# Fitting a minibinder to an EVE domain

A phenylalanine on a short helix was the landmark of this site, with a methionine beside it and a tryptophan and a second phenylalanine nearby. The target was an EVE domain-containing protein from Fibrobacter, and the binder was a helical minibinder of 85 residues.

Target sequence: MFYGIGAAYSSGTEDHASTFISKGIACIGWNSKDAPAFHEMLRQINIGDIVFLKSFSPKAGLYIKAIGLVTSSRILQPSETDNLGYAREVAWKFHATRQSNWLWLGRLQDKYDFMRGGTMYIEMNPNVQARIIAELLK

Starting binder: SKEEYEKILKEFIKLADKVVEDFAKGKPSKKSFKELIDYYYEKGDGDKFSYAFDLFVFKLMKTGAFSPKEPHSEVMEKLFDYFDQ

Predicted structure:
């Protein structure tokens, strides 16, 4: 499974991608009461599943800031993540600190674009999946 | 500008709330959904819109049209399939 997660909090004014990378985590900022579906997705992630940090808009396309593998069955509590939220532990294998080094996947314009806008989604486009695998195998 | 982004987000939320209202009444509308989608493709920014987009899906779930535990991406796929019929 390929899970895309946004790291931009406060309507895009707080990008925590470098913090996720340095702490070895992928977080969701929503509490479980407001976002039970995201918390169910977080629980469903298996060890060895792929997680990537994304930035997406329909006009700009899909950018990937980091790609990693989930390494633990633990769900970290907010007190363990400097109150960034609930998280999975991730071994980040590709990561870029500067926007100029993000991977650009292009303007996909597929039916999955609307899924890419949320905090967390499952990537189903096989060309995006293949690009992520190719990056991991470098 | 900040004011321009706030206006765009407010318009997105308004269009999204219309779609939610249609589902709550049991009368989902292809027109209202298309207006929301077209606006998103024109003005959307995932980093700035993710909160409003997430809230839209949560509000849809509260109408009873979808299980509150369905993955976000599956809800959206079902919406697109529903309105493409």
């Amino acid at each position: 499974m390929f899970y895309g997660i946004g790291a931009a909090y406060s309507s895009g004014t707080e990008d925590h991608a470098s913090t996720f990378i340095s702490k070895g985590i992928a977080c969701i900022g929503w509490n479980s009461k407001d976002a039970p579906a995201f918390h169910e997705m977080l629980r469903q992630i298996n060890i060895g599943d792929i997680v990537f940090l994304k930035s997406f808009s329909p006009k700009a396309g899909l950018y990937i800031k980091a790609i990693g593998l989930v390494t633990s069955s633990r769900i970290l509590q907010p007190s363990e993540t400097d109150n960034l939220g609930y998280a999975r532990e991730v071994a980040w294998k590709f990561h870029a600190t500067r926007q100029s080094n993000w991977l650009w996947l292009g303007r996909l314009q597929d039916k999955y674009d609307f899924m890419r806008g949320g905090t967390m989604y499952i990537e189903m486009n096989p060309n995006v999946q293949a690009r992520i695998i190719a990056e991991l195998l470098k | 500008s900040k004011e321009e982004y706030e206006k765009i987000l407010k318009e997105f939320i308004k269009l999204a709330d219309k779609v939610v209202e249609d589902f709550a009444k049991g009368k989902p509308s292809k027109k209202s959904f298309k207006e929301l989608i077209d606006y998103y493709y024109e003005k959307g920014d995932g980093d700035k819109f993710s909160y409003a987009f997430d809230l839209f899906v949560f509000k849809l779930m509260k109408t009873g049209a979808f299980s509150p535990k369905e993955p976000h991406s599956e809800v959206m796929e079902k919406l697109f399939d529903y309105f493409d019929q």

All structures and binding outcomes here were predictions, untested by experiment.

At the start, binder helices 2, 3 and 4 surrounded that phenylalanine, target F114, while helix 3 also ran past target W30 and F38. Every swap was made in the binder, and each design was built on and compared with the incumbent, the best design so far.

## 1. E70W

Binder E70 sat in a loop and only grazed target A37. The binder bearing E70W was predicted to stick about as well as the incumbent, which stayed. The tryptophan found no lasting contact, so its large ring probably had nothing to bury itself against.

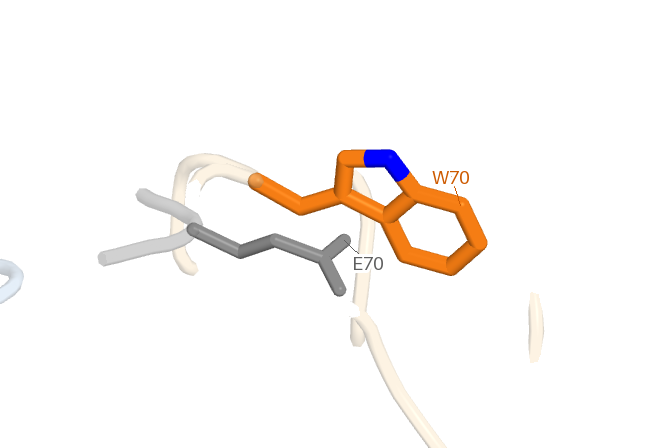
Close-up of E70W, with no target residue near enough to draw; throughout the close-ups, old side chains are gray, new ones orange and target residues blue. Each close-up shows one of several predicted models, with close polar atoms joined by dashes; the discussion ignores those that don't recur across predictions.

## 2. L36Y, D47L and M61L

Binder L36, in helix 2, lay against target F114. In helix 3, D47 hydrogen-bonded to target S55 and, backbone to backbone, to G12, while M61 touched target A37.

Together these swaps compromised the predicted affinity and were dropped. The complex could not be placed reliably, leaving no new contacts to read. Leucine cannot make aspartate's side-chain hydrogen bonds, so D47L was a suspect, but no swap was tested separately.

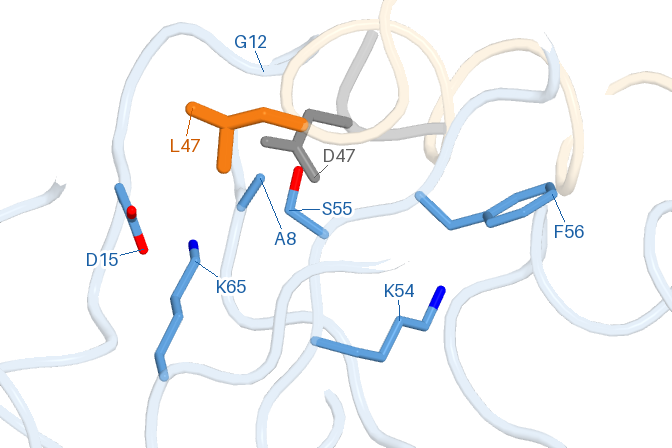
Close-up of D47L with target A8, G12, S55 and F56.

## 3. Y41V, S73D and E77L

Binder Y41, in helix 2, touched target P58 and D113. In helix 4, S73 rested on target M115 and Y121, and E77 touched M115 and formed a salt bridge with target K111.

The prediction flagged an affinity gain, and this design became the incumbent. V41 kept target P58, L77 traded the salt bridge for packing on target Y112, and D73 added a hydrogen bond to the backbone of target I122. That bond may have steadied helix 4, though this comparison could not divide the credit.

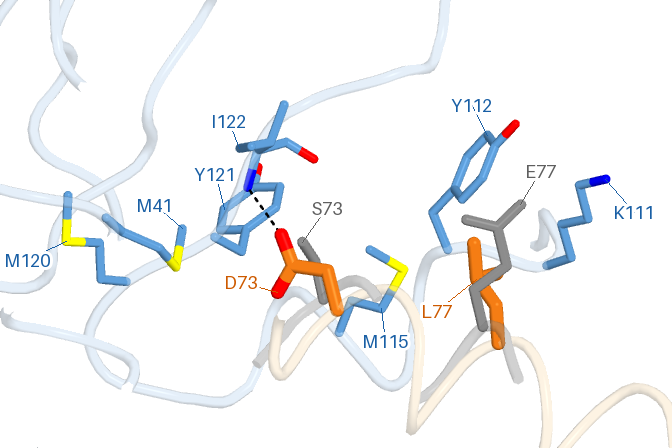
Close-up of S73D and E77L with target K111, Y112, M115, Y121 and I122.

## 4. E42W, F58Y and F80I

Binder E42, in helix 2, paired with target K59. F58, in helix 3, packed against target W30, A35 and F38, and F80, in helix 4, against target F114.

Taken together, the swaps were expected to bind less tightly than the incumbent and were discarded. Y58 hydrogen-bonded to the backbone of target A37 and F38 but left W30. W42 hardly reached target K59, while I80 kept F114. The new bonds may not have repaid the lost salt bridge and aromatic packing.

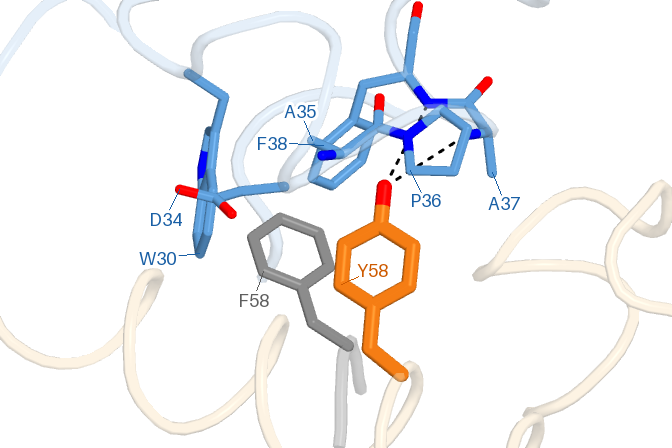
Close-up of F58Y with target W30, A35, A37 and F38.

## 5. K48R

Binder K48, in helix 3, brushed target S11 and G12. The binder bearing K48R was modelled to hold about as well as the incumbent, and the swap was not kept. Arginine brushed the same loop just as lightly, consistent with exchanging one long, positive side chain for another at the rim.

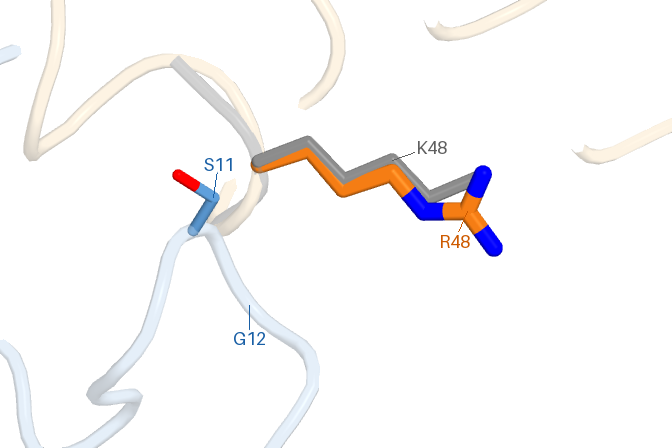
Close-up of K48R with target S11 and G12.

## 6. F53I

Binder F53, in helix 3, lay over target F114, G117 and G118. Introduced into the binder, F53I improved the predicted affinity and was carried forward.

Isoleucine kept the same partners. Elsewhere, binder F12 reached target F114, and binder Y40 hydrogen-bonded to the backbone of target D113. Glycines let a neighbor approach the main chain closely, and the compact, branched side chain may have fitted there while letting other residues settle in.

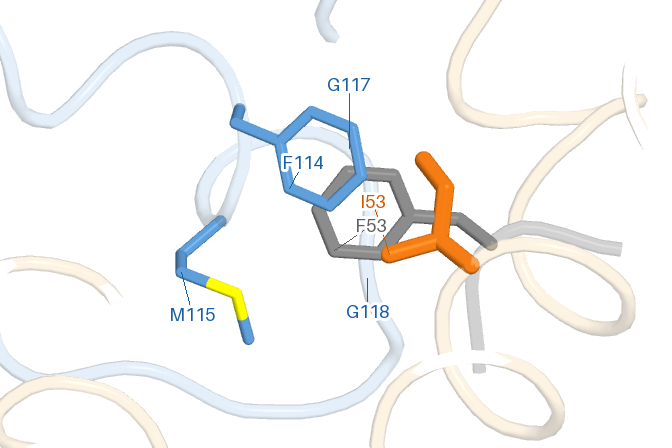
Close-up of F53I with target F114, G117 and G118.

## 7. I53L

Binder I53 now covered target F114, G117 and G118. The prediction for I53L pointed to an affinity loss, so isoleucine stayed. Leucine missed target G118, and binder V57 lost target M115. These side chains are isomers that branch at different carbons, so shape probably mattered more than hydrophobicity.

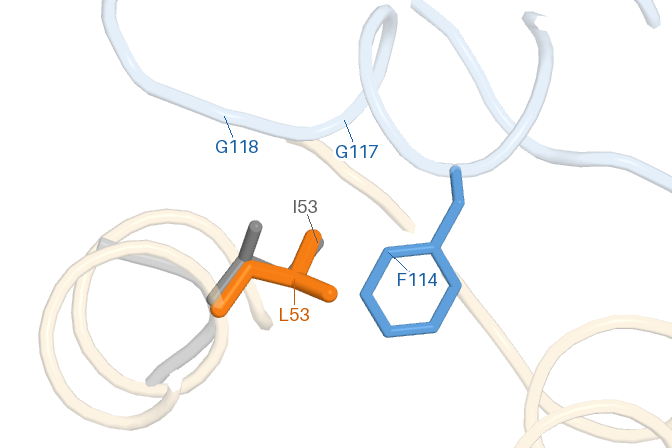
Close-up of I53L with target F114, G117 and G118.

## 8. L55P

Binder L55, in helix 3, scarcely met target W30. Taken alone, L55P was expected to bind less tightly than the incumbent and was set aside.

Proline did pack against target W30, but binder D47 lost its backbone bond to target G12, and binder I53 lost target G118. Lacking an amide hydrogen, proline probably distorted a helix that carried much of the interface.

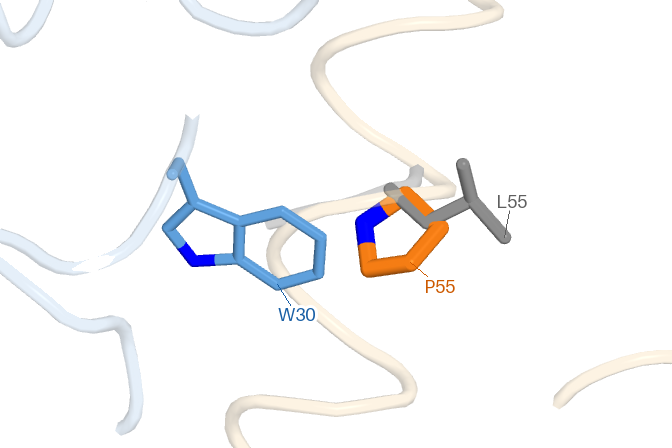
Close-up of L55P with target W30.

## 9. F12N, K48E and H72Q

Binder F12, in helix 1, touched target F114, and K48 touched target S11. H72, in helix 4, nestled among target F38, M41 and M115 and hydrogen-bonded to the backbone of M120.

The binder bearing these swaps was predicted to stick worse, and the incumbent remained. N12 had no lasting partner, E48 only skimmed the target loop, and Q72 kept just target F38. Replacing rings with polar side chains plausibly cost packing, though the charge reversal could also have contributed.

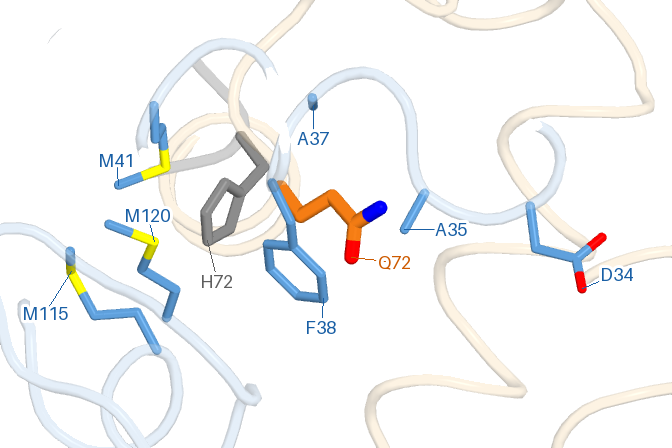
Close-up of H72Q with target F38, M41, M115 and M120.

## 10. I37P, V41L and D54E

In helix 2, binder I37 packed against target F114, and V41 lay at the fringe of target P58 and K59. D54, in helix 3, hydrogen-bonded to target W30 and T119 and touched F38.

Introduced together, the swaps severely compromised the predicted affinity and were dropped. No trustworthy pose emerged. Proline may have disrupted helix 2, or the longer glutamate may have overshot aspartate's partners, but the causes could not be separated.

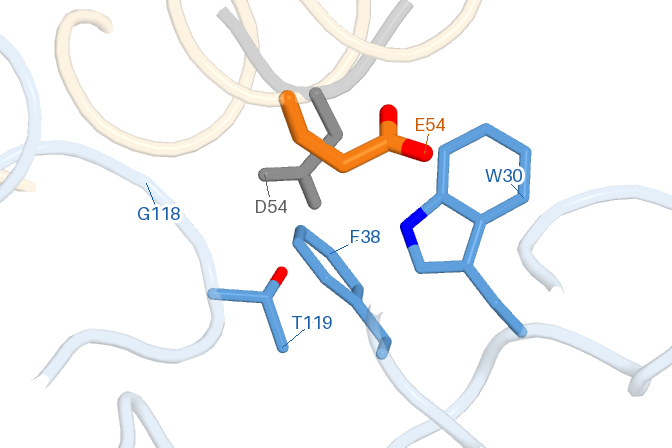
Close-up of D54E, laid onto the earlier design's pose, with target W30, F38, G118 and T119.

## 11. L36M and L77E

Binder L36 by now had no steady partner, while L77 rested on target K111 and Y112. The model flagged an affinity gain, and the pair entered the incumbent.

Flexible M36 reached target F114, and E77 restored the salt bridge to target K111. Either could have helped. Position 77 had now changed in opposite directions in two improved designs, a reminder that a swap can be carried along by its companions.

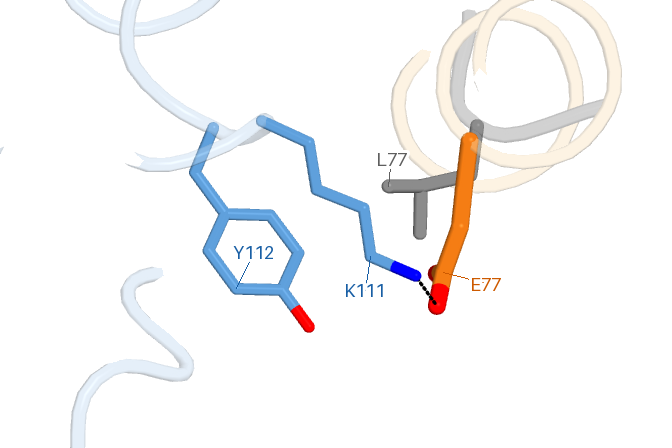
Close-up of L77E with target K111 and Y112.

## 12. V57A

Binder V57, in helix 3, packed against target M115. On its own, V57A was expected to loosen binding, and valine was retained. Alanine made no lasting target contact, presumably because it was too short to reach the methionine.

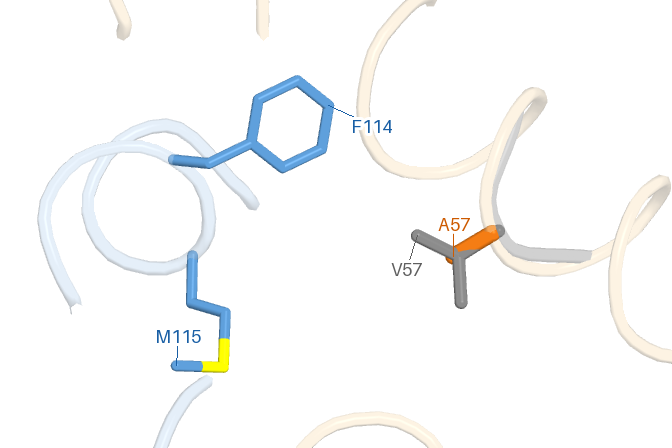
Close-up of V57A with target F114 and M115.

## 13. K48R

In the current incumbent, binder K48 rested on target S11. The binder bearing K48R was predicted to stick better, and it became the incumbent.

Arginine touched the same serine, so the contacts did not explain the gain. The swap had been neutral in design 5, suggesting that its value depended on the changes made since.

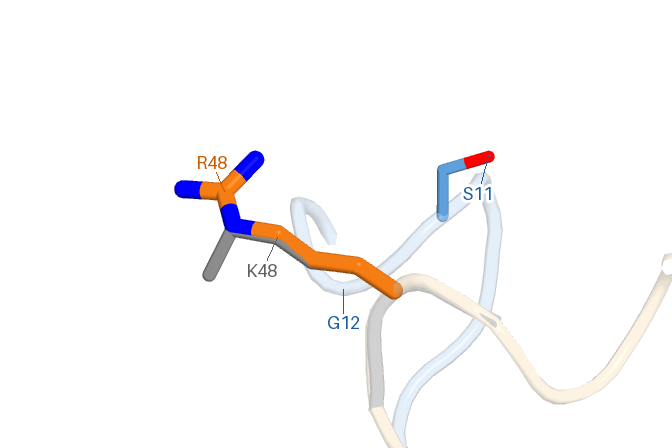
Close-up of K48R with target S11 and G12.

## 14. S50H

Binder S50, in helix 3, sat against target G118. Introduced into the binder, S50H lowered the computed affinity and was not adopted.

Histidine added packing on target A8 and T119 and bonds to the backbone of A8 and G117. However, binder E77 and F80 stopped packing on target K111, and binder D81 lost its salt bridge to that lysine. The bulky ring may have shifted the binder at the expense of helix 4.

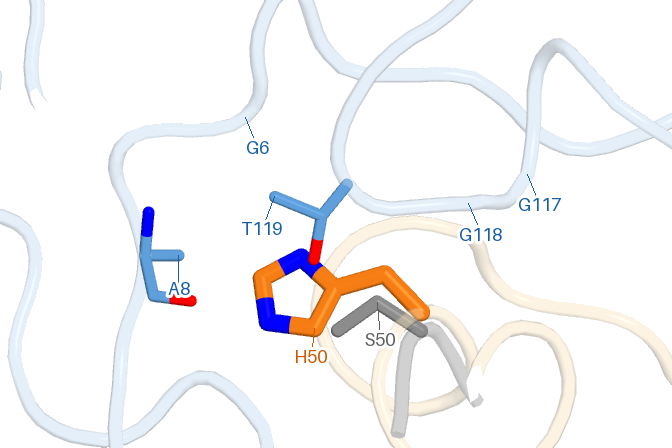
Close-up of S50H with target A8, G117, G118 and T119.

## 15. D73S

Binder D73 packed against target Y121 and I122 and hydrogen-bonded to the I122 backbone. The prediction flagged a large affinity loss for D73S, and aspartate stayed.

Serine kept a bond to that backbone but lost target Y121, while binder R48 lost target S11. These modest changes hardly explained so large a drop, although a carboxylate may be the stronger hydrogen-bond partner. The reversal suggested that S73D had contributed to the gain in design 3.

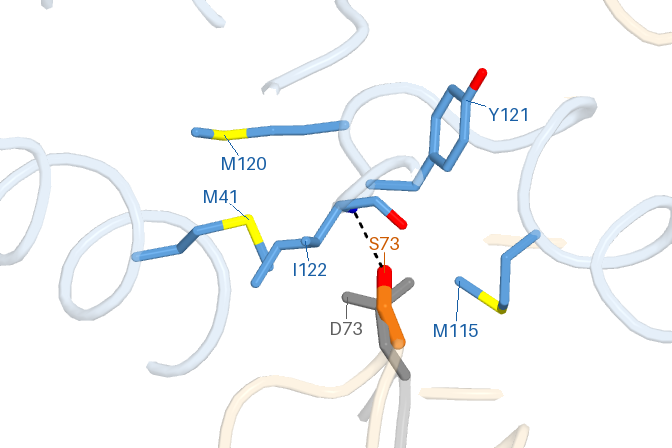
Close-up of D73S with target Y121 and I122.

## 16. Y40F, F56H and E77K

Binder Y40, in helix 2, touched target P58 and F114 and hydrogen-bonded to the D113 backbone. Binder F56, in helix 3, also touched target F114, and E77 paired with target K111.

Taken together, the swaps were expected to bind far less tightly and were discarded. F40 lacked the hydroxyl and the bond, H56 had no steady partner, and K77 touched target M115, giving up the salt bridge. Binder F12 and M36 also left target F114. Stripping away so much of its cover probably hurt, though no single swap could be blamed.

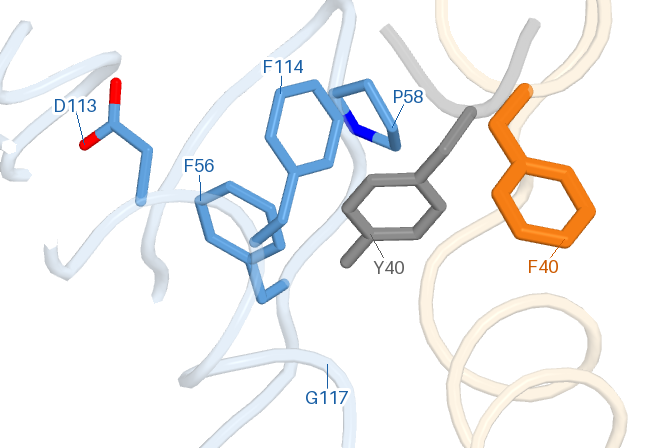
Close-up of Y40F with target P58, D113 and F114.

## 17. R48F, S50D and F80S

Binder R48 touched target S11, S50 touched target G118, and F80 lay across target K111 and F114. The binder bearing these swaps was predicted to stick about as well as the incumbent, which was kept.

D50 retained target G118 and formed a salt bridge with target K54. F48 only grazed the target loop, and S80 still touched target F114. The new charge pair may have offset packing lost elsewhere.

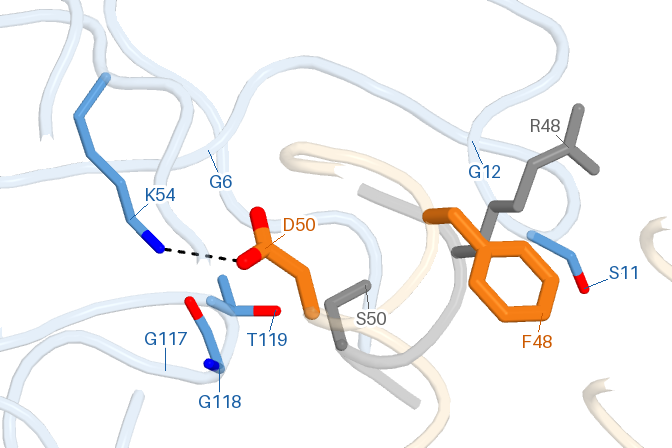
Close-up of S50D and R48F with target S11, G12, K54 and G118.

## 18. I53L and F80G

Binder I53 covered target F114, G117 and G118, while F80 touched target K111 and F114. Introduced together, the swaps sharply reduced the predicted affinity and were dropped.

Leucine again missed target G118, G80 had no steady contact, and binder D81 lost its bridge to target K111. I53L alone had cost less in an earlier incumbent, so glycine probably added to the damage. Unlike serine, it offers no side chain, and it tends to loosen helices.

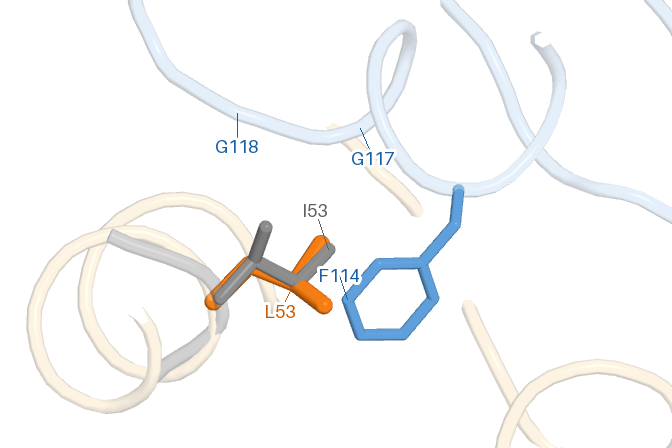
Close-up of I53L with target F114, G117 and G118.

## 19. R48K, A52P and V57I

In helix 3, binder R48 touched target S11, A52 had no regular partner, and V57 met target M115. The prediction flagged an affinity loss, and the incumbent stood.

K48 only brushed the target loop, P52 found no partner, and I57 kept target M115. Binder S50 lost target G118, and Y40 lost its bond to target D113. Proline may have strained the helix, but undoing the arginine of design 13 could also account for the loss.

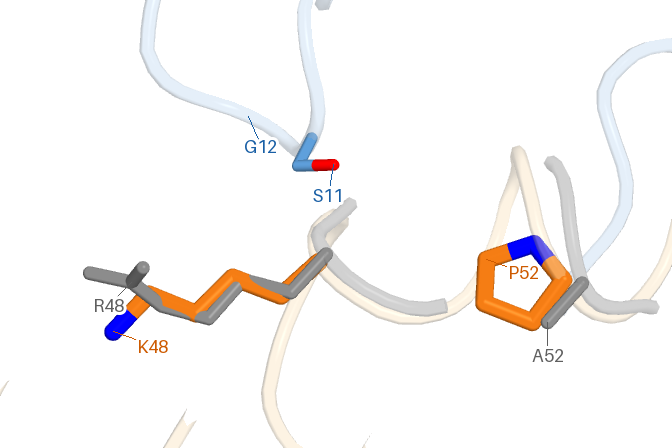
Close-up of R48K and A52P with target S11 and G12.

## What this target wanted

Design 13 was the best overall, with a confidently modelled interface and far better predicted binding than the start. It carried L36M, Y41V, K48R, F53I and S73D, with position 77 back at glutamate.

Final binder: SKEEYEKILKEFIKLADKVVEDFAKGKPSKKSFKEMIDYYVEKGDGDRFSYAIDLFVFKLMKTGAFSPKEPHDEVMEKLFDYFDQ

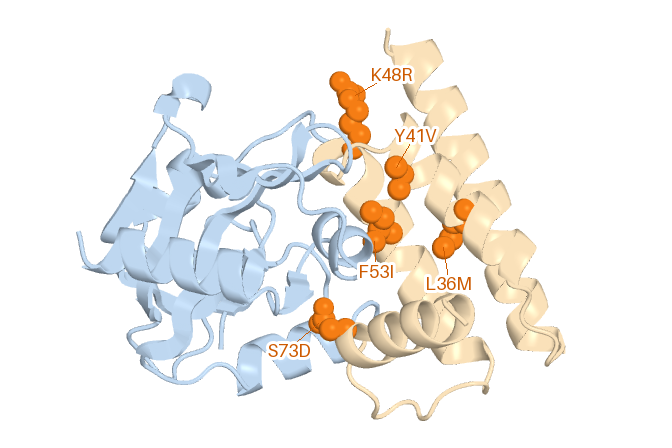
The whole final complex, with the target pale blue, the binder pale orange and side chains that differ from the start as orange spheres.

The predictions favored a nonpolar collar around target F114, formed by binder F12, M36, I37, Y40, I53, F56, M76 and F80. Isoleucine suited position 53 better than phenylalanine or leucine, and valine suited position 57, against target M115, better than alanine. Binder Y51 and F58 supplied aromatic packing on target W30.

Around this core, the predictions favored well-placed polar groups, most clearly aspartate at binder position 73, beside target Y121 and I122. Arginine at 48 helped only in the later incumbent. The best design also kept binder D47 bonded to target S55, D54 to target W30 and T119, and the Y40 hydroxyl available to target D113. Its acidic E42 met target K59, and E77 and D81 met target K111. These pairings were never tested singly, so their individual worth remained uncertain.

The predictions argued against proline in the contacting helices, histidine at binder position 50 and, less directly, glycine at 80. They favored new contacts that left the existing interface in place.